User: The target is glucose-6-phosphate isomerase.

Target sequence: MKKEYEKKTVRKLNDMKDRFKNTKGVRGNPLLYTVYINDFRTYETGLTVIEPGTINKEFYMTKGHRHKKPSREIYIPLSGKGKLLLQGAKAKLISMKKGEVYIIPKNQGHRLINTGNKRFEILTIYSKDTGHDYNFKFKKRVFK

Starting minibinder: SNAKRFVKFLKELIKSDDAQEVIEKYADEVEEKNGNLSVKSEVAQMFGPELIGYRAGEKETLERLKKGYENTDDPELKELYKELIDFIE

Folding the sequences together gives this model.
């Protein structure tokens, strides 16, 4: 089976200022996270690397989204400390444990948050044809 | 074991033309366990990035798997390394 080479997504503060409660007084454009992606025929794998830090006490986090099609994803934290925010009708915040397998439920918003002082690294596995709804709004924030 | 189940899932995913079906099947297996499944941190750290993460090129992956095989004394991890090496070769 042929493998396709990785690509990556880089998110700095200016790419997602609207996702933080307060960006007043923040200098520069810090790196928030990187996703290293292997693109296969029908699926992708991602290594999400979230930097440690806060924006006015709010922890660094992924941009967050909901799938356009009903689909589950496989998330496995590899190192660091963080939380998984899941939102259907209600928001649920899960403290993730290294090496445990987490299932992203169908039709729920999901976001990763680095609550530690080191990089938070998560392996993700998902089907390519799910689509992303970045207009989905989360009801909960995680502050230091 | 949960690590064996995860490696089986990876092998099925790599070979499948219908990734969604394979992912849904594995997700069902995880959810049937009534909670989180642990695949051991060594499996997630060593196998995930080498096979699923940002790595490219089977040659580099194979060499890292072989090094991992030689450097571990965990019998289950040795078996999993060998299984993946045989699958890739």
């Amino acid at each position: 089976m042929k493998k396709e080479y990785e690509k990556k997504t880089v998110r700095k503060l200016n790419d997602m200022k609207d996702r933080f409660k307060n960006t007043k007084g923040v200098r520069g454009n810090p790196l928030l996270y990187t996703v290293y992606i292997n693109d296969f025929r029908t699926y992708e794998t991602g290594l999400t690397v979230i930097e440690p830090g806060t924006i006015n006490k709010e922890f660094y986090m992924t941009k967050g989204h909901r799938h356009k099609k009903p689909s589950r994803e496989i998330y496995i934290p590899l190192s660091g400390k963080g939380k998984l925010l899941l939102q259907g009708a209600k928001a649920k915040l899960i403290s993730m444990k290294k090496g445990e397998v987490y299932i992203i439920p169908k039709n729920q918003g999901h976001r990763l948050i680095n609550t530690g002082n080191k990089r938070f690294e998560i392996l993700t596995i998902y089907s390519k044809d799910t689509g992303h709804d970045y207009n989905f709004k989360f009801k909960k924030r995680v502050f230091k | 074991s949960n690590a064996k189940r995860f490696v089986k899932f990876l092998k099925e995913l790599i070979k499948s033309d219908d990734a969604q079906e394979v992912i849904e099947k594995y997700a069902d297996e995880v959810e049937e366990k009534n909670g989180n499944l642990s695949v051991k941190s060594e499996v997630a750290q060593m196998f995930g990035p080498e096979l699923i993460g940002y790595r490219a090129g089977e040659k580099e992956t194979l060499e890292r798997l072989k090094k991992g095989y030689e450097n571990t004394d965990d019998p289950e991890l040795k078996e999993l390394y060998k299984e993946l090496i045989d699958f890739i070769e």

Advisor: All structures and binding effects described here come from computation rather than measurement.

User: What does valine in place of the binder's Tyr26 do?

Advisor: It is predicted to destabilize the complex. Both side chains reach from helix 2 to target Ile74, but binder Val30 loses touch with target Val101. New contacts nearby apparently fail to compensate, and the starting design remains the parent.

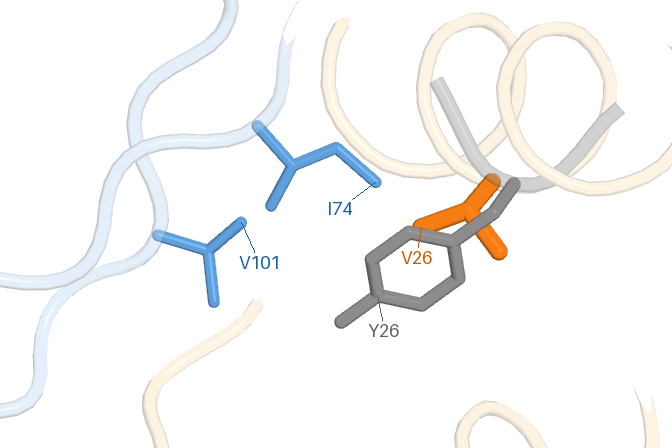
Valine (orange) in place of Tyr26 (gray), with target Ile74 and Val101 in blue. Each close-up shows one of several predicted models, with close polar atoms joined by dashes; the text follows the consensus of the predictions, so the two can differ.

User: And leucine in place of Gly48?

Advisor: The predicted effect is neutral. Glycine in helix 3 only grazes target Leu123, whereas leucine rests against it. The added contact brings no evident benefit, so the parent stays.

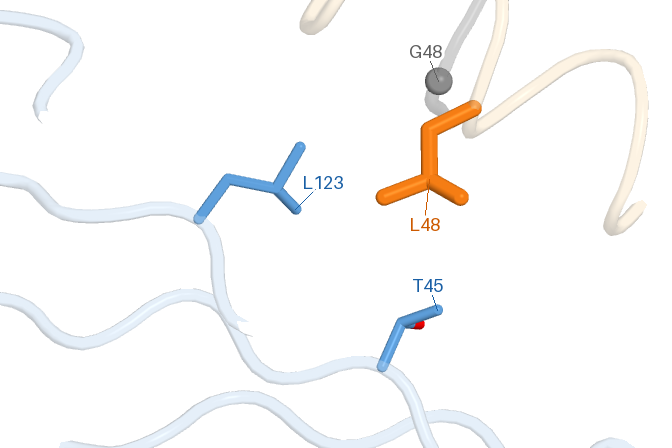
Leucine in place of Gly48, with target Thr45 and Leu123.

User: What about leucine in place of Phe9?

Advisor: Binding is predicted to stay about the same, and the mutation is dropped. This helix 1 position trades target Ile125 for Ile74, plausibly an even exchange of hydrophobic contacts.

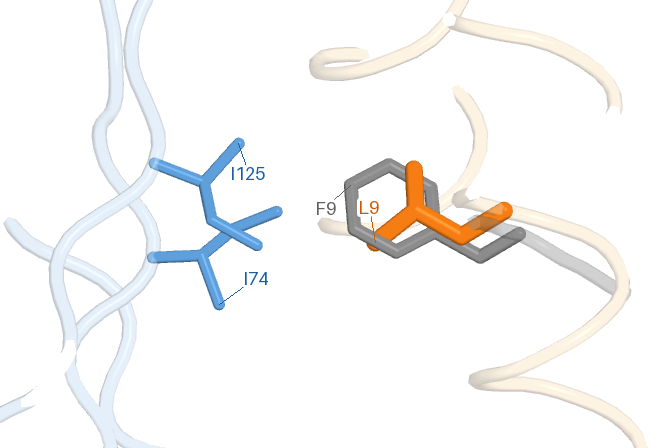
Leucine in place of Phe9, with target Ile74 and Ile125.

User: Isoleucine in place of Val39?

Advisor: This is computed to be neutral, so valine stays. The loop residue loses target Ile76 but keeps its contact with Val101 and its backbone hydrogen bond to Gly99, which may matter more.

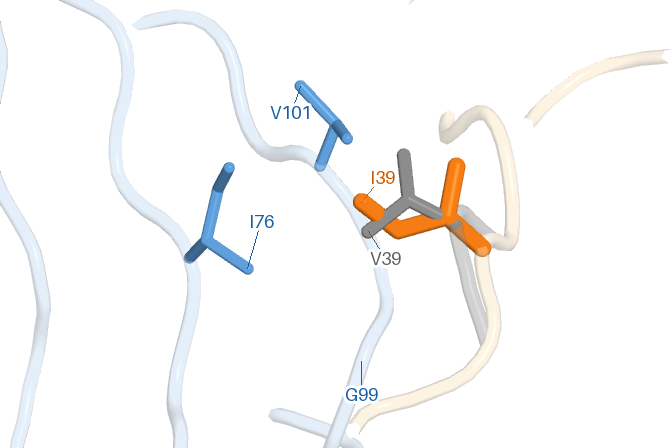
Isoleucine in place of Val39, with target Ile76, Gly99 and Val101.

User: How does glycine in place of Ala56 fare?

Advisor: It is predicted to improve binding, and this design becomes the parent. Neither residue makes lasting contact with the target, so the contacts do not explain the gain. Glycine's backbone freedom might suit this loop.

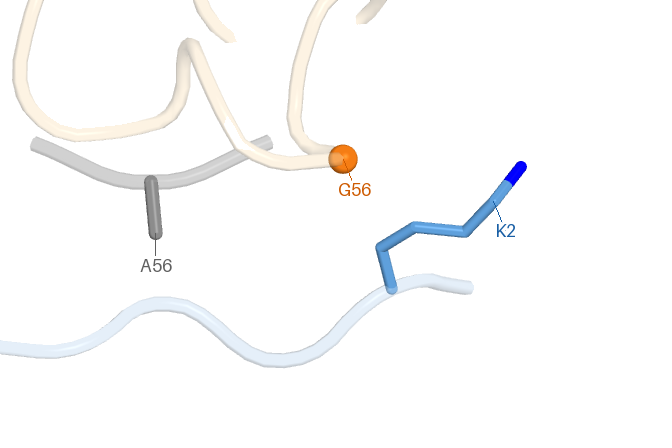
Glycine in place of Ala56, with target Lys2.

User: What about tryptophan in place of Tyr26 together with proline in place of Ala27?

Advisor: The pair is computed to be strongly unfavorable and is discarded. Tryptophan still meets target Ile74, but position 27 keeps only Ile103 of the target, losing Arg72. The binder shifts, its Asp28 loses a salt bridge to target Arg72, and its Val30 leaves target Ile103. Proline could distort the helix or tryptophan could crowd it; this design cannot separate the two.

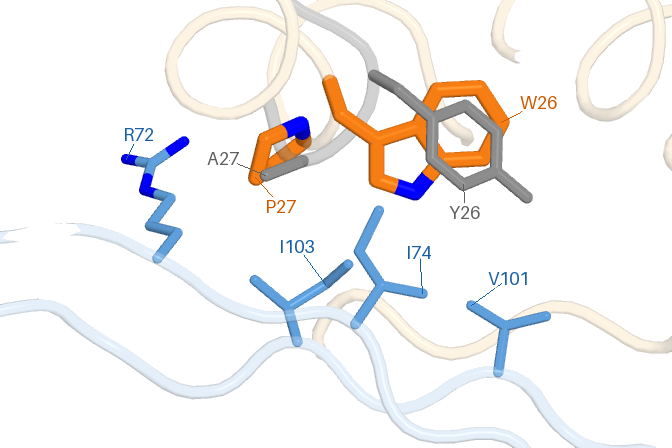
Tryptophan and proline in place of Tyr26 and Ala27, with target Arg72, Ile74 and Ile103.

User: Valine in place of Leu13, with leucine in place of Ile14?

Advisor: This design is less likely to bind than the parent, by the model. As before, position 13 lies against target Tyr43 and position 14 only brushes it. The contacts offer little explanation, though valine is shorter than leucine and less suited to a helix. Either mutation could be responsible.

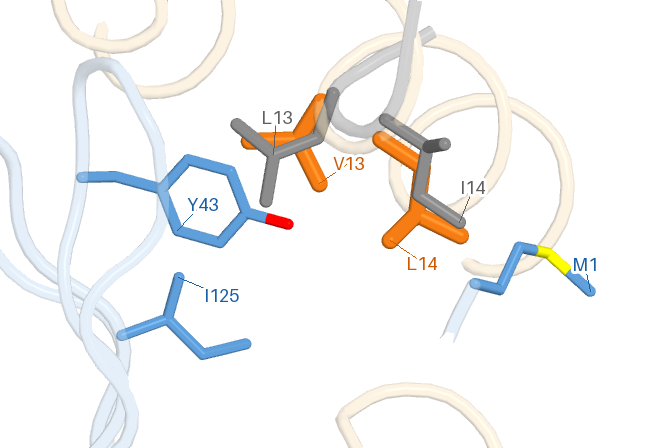
Valine and leucine in place of Leu13 and Ile14, with target Met1, Tyr43 and Ile125.

User: And alanine in place of Phe9?

Advisor: The predicted effect is negative. Phenylalanine reaches target Ile125, while alanine has no consistent partner. Since leucine is tolerated, the position seems to need hydrophobic bulk, though not necessarily a ring.

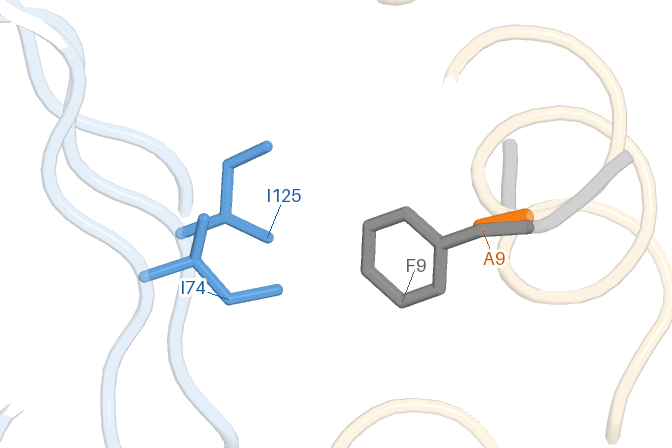
Alanine in place of Phe9, with target Ile74 and Ile125.

User: What does phenylalanine in place of Asn36 do?

Advisor: It is predicted to leave the complex about as stable as before. Asparagine, on the binder's strand, skims target Glu100, Val101 and Tyr102. The ring settles against target Ile94 and Tyr102 without a clear payoff, and is not kept.

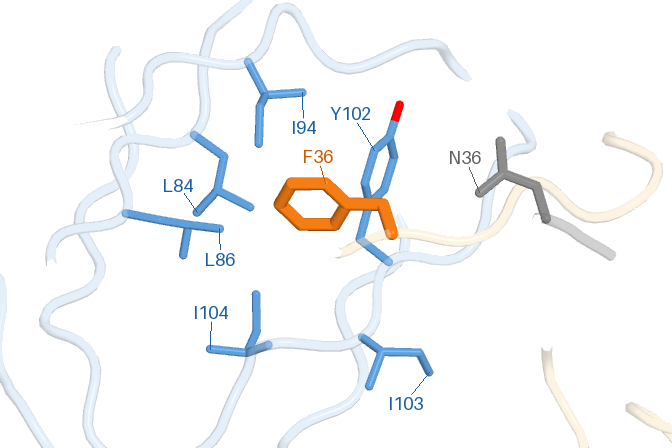
Phenylalanine in place of Asn36, with target residues including Ile94 and Tyr102.

User: Arginine in place of Phe6, plus valine in place of Ile23?

Advisor: Together they are predicted to impair binding severely, and the binder can no longer be placed reliably. In the parent, Phe6 meets target Ile76, and Ile23 fits against target Ile74, Tyr126 and Ser127. Adding charge at one hydrophobic contact and shortening another could both hurt, but their shares are unknown.

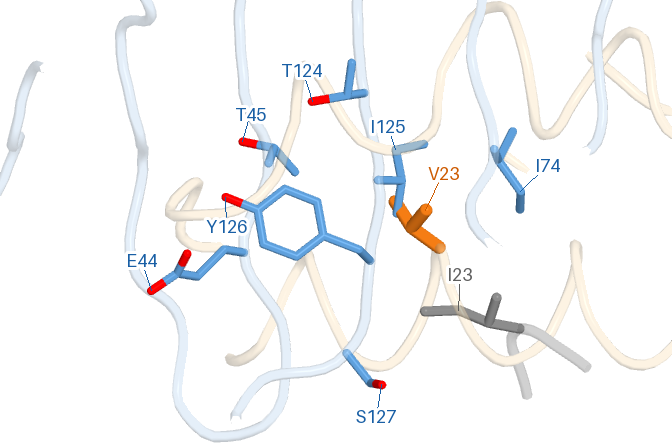
Valine in place of Ile23, overlaid on the parent's pose, with target residues including Ile74, Tyr126 and Ser127.

User: How about glutamate in place of Leu37?

Advisor: The computed effect is negligible, and leucine stays. Both residues form a backbone hydrogen bond with target Val101, and glutamate also leans against it. A bond between backbones can plausibly tolerate quite different side chains.

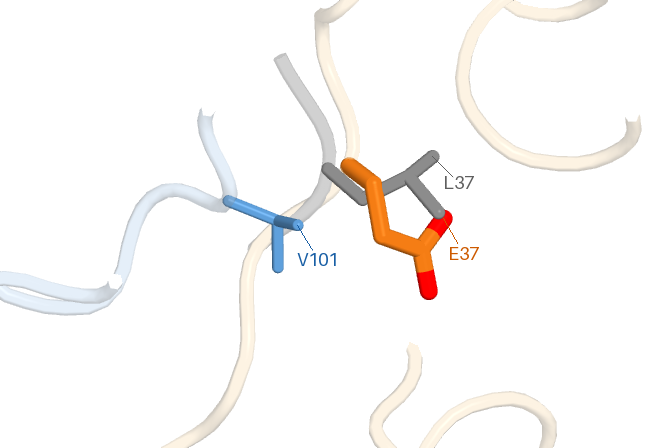
Glutamate in place of Leu37, with target Val101.

User: Isoleucine in place of Tyr26?

Advisor: It is predicted to destabilize the complex greatly. Contact with target Ile74 persists, so the contacts do not account for the drop. Isoleucine and valine both lack the ring and branch close to the backbone, which may suit this helix poorly.

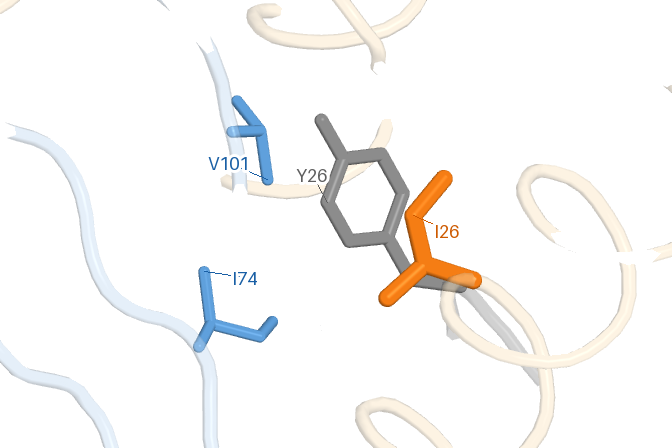
Isoleucine in place of Tyr26, with target Ile74 and Val101.

User: And alanine in place of Ile14?

Advisor: This mutation is computed to be unfavorable. Either residue makes only glancing contact with target Tyr43, leaving the cause unclear. The larger side chain may help support the binder's own fold.

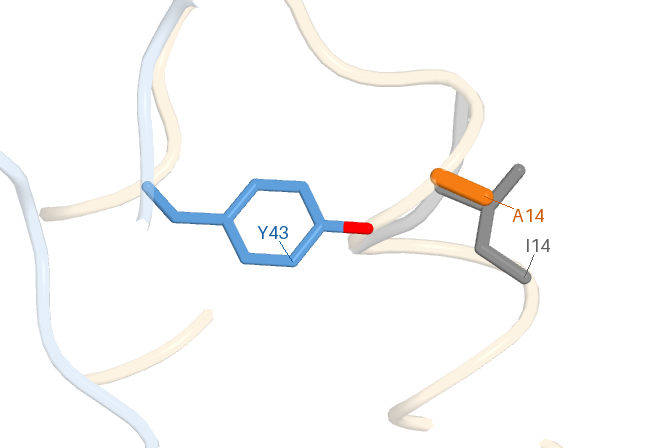
Alanine in place of Ile14, with target Tyr43.

User: What happens with aspartate in place of Leu13?

Advisor: By the model, the design is far less likely to bind. Leucine sits against the ring of target Tyr43, whereas with aspartate no dependable binding arrangement emerges. A short, charged side chain is probably costly to bury there.

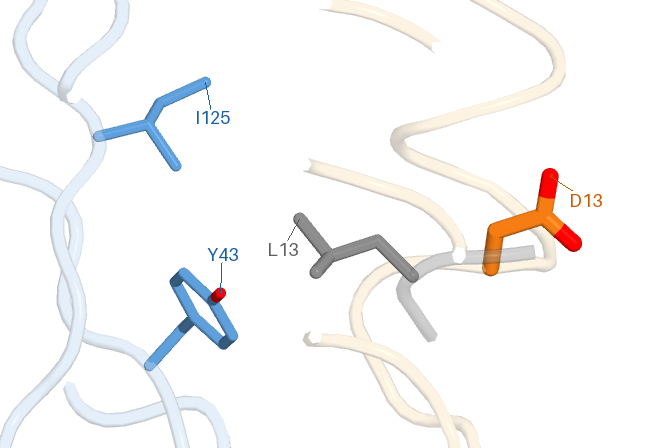
Aspartate in place of Leu13, with target Tyr43 and Ile125.

User: Arginine in place of Asn36, along with phenylalanine in place of Ile52?

Advisor: The pair is predicted to stabilize the complex, and both join Gly56 in the new parent. Isoleucine in helix 3 hardly reaches target Asn38 and Phe40. Phenylalanine nestles among target Phe40, Tyr43, Thr45 and Ile125, and its backbone hydrogen-bonds to Asn38. Binder Tyr54 also gains hydrogen bonds to the backbone of target Tyr36 and Thr45. Position 36 goes from faint contacts to none that persist. This suggests that the ring drives the gain by filling a largely hydrophobic patch, but no design isolates it.

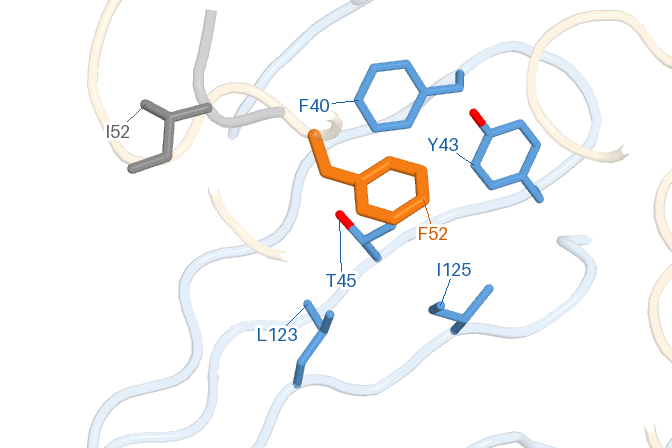
Phenylalanine in place of Ile52, with target Phe40, Tyr43, Thr45, Leu123 and Ile125.

User: What about glycine in place of Lys40?

Advisor: The predicted effect is positive, making this design the parent. Lysine scarcely meets target Gly99, while glycine forms a hydrogen bond with it, backbone to backbone. Glycine may let the loop bend into the required shape. The gain comes even though binder Tyr26 loses contact with target Ile74.

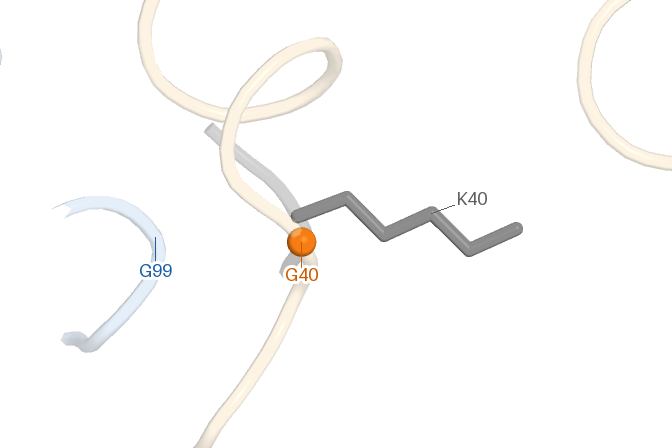
Glycine in place of Lys40, with target Gly99.

User: Alanine in place of Glu24, with phenylalanine in place of Leu37?

Advisor: Predicted binding is essentially unchanged, so the parent stays. Alanine gives up glutamate's salt bridge and other side-chain contacts with target Arg72, keeping only the hydrogen bond from its own backbone. Phenylalanine retains the backbone bond to target Val101 and adds packing there. The effects may cancel, or both may be small.

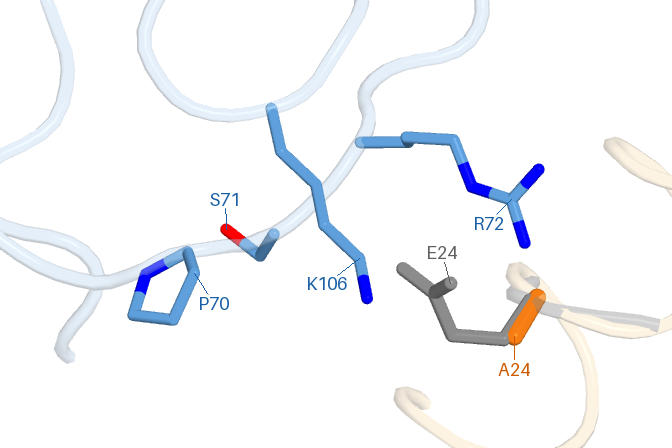
Alanine in place of Glu24, with target Pro70, Ser71, Arg72 and Lys106.

User: Which design is best overall?

Advisor: It carries arginine in place of Asn36, glycine in place of Lys40, phenylalanine in place of Ile52 and glycine in place of Ala56. Together these are predicted to improve binding greatly over the start, with a confidently modelled interface.

Final sequence: SNAKRFVKFLKELIKSDDAQEVIEKYADEVEEKNGRLSVGSEVAQMFGPELFGYRGGEKETLERLKKGYENTDDPELKELYKELIDFIE

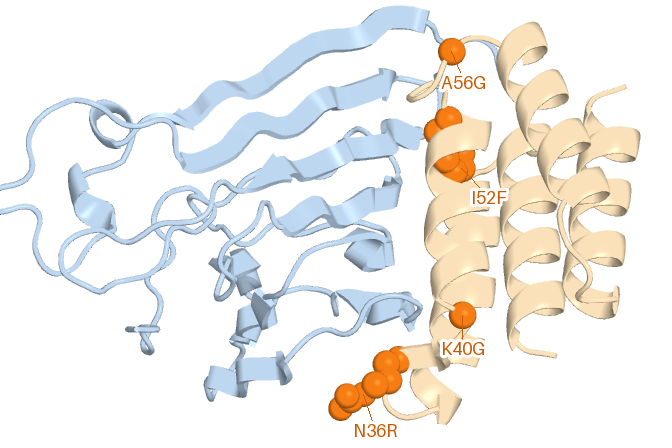
The final complex, with the target pale blue, the binder pale orange and the mutated side chains as orange spheres.

User: What does this target want from a binder?

Advisor: The predictions favor hydrophobic side chains against the target's strands: binder Phe6 at target Ile76 and Val101, Leu13 at target Tyr43, Ile23 at target Ile74 and Tyr126, and Phe52 at target Phe40, Tyr43 and Ile125. Binder Tyr54 adds both packing and hydrogen bonds. The predictions also favor keeping bulk at binder positions 9 and 14 and tyrosine at 26, although these touch the target little in the final complex.

Around that core, acidic residues meet arginines: binder Asp17 pairs with target Arg41, and binder Glu24, Asp28 and Glu31 with target Arg72, though Glu24 may be dispensable. The binder's backbone from 35 to 40 hydrogen-bonds to target Gly99, Val101 and Ile103. Binder positions 36 and 37 appear tolerant, and glycine is favored at 40 and 56.

The predictions argue against aspartate at binder position 13, alanine at 9 or 14, and valine or isoleucine at 26. They also disfavor three pairs: arginine at 6 with valine at 23, tryptophan at 26 with proline at 27, and valine at 13 with leucine at 14.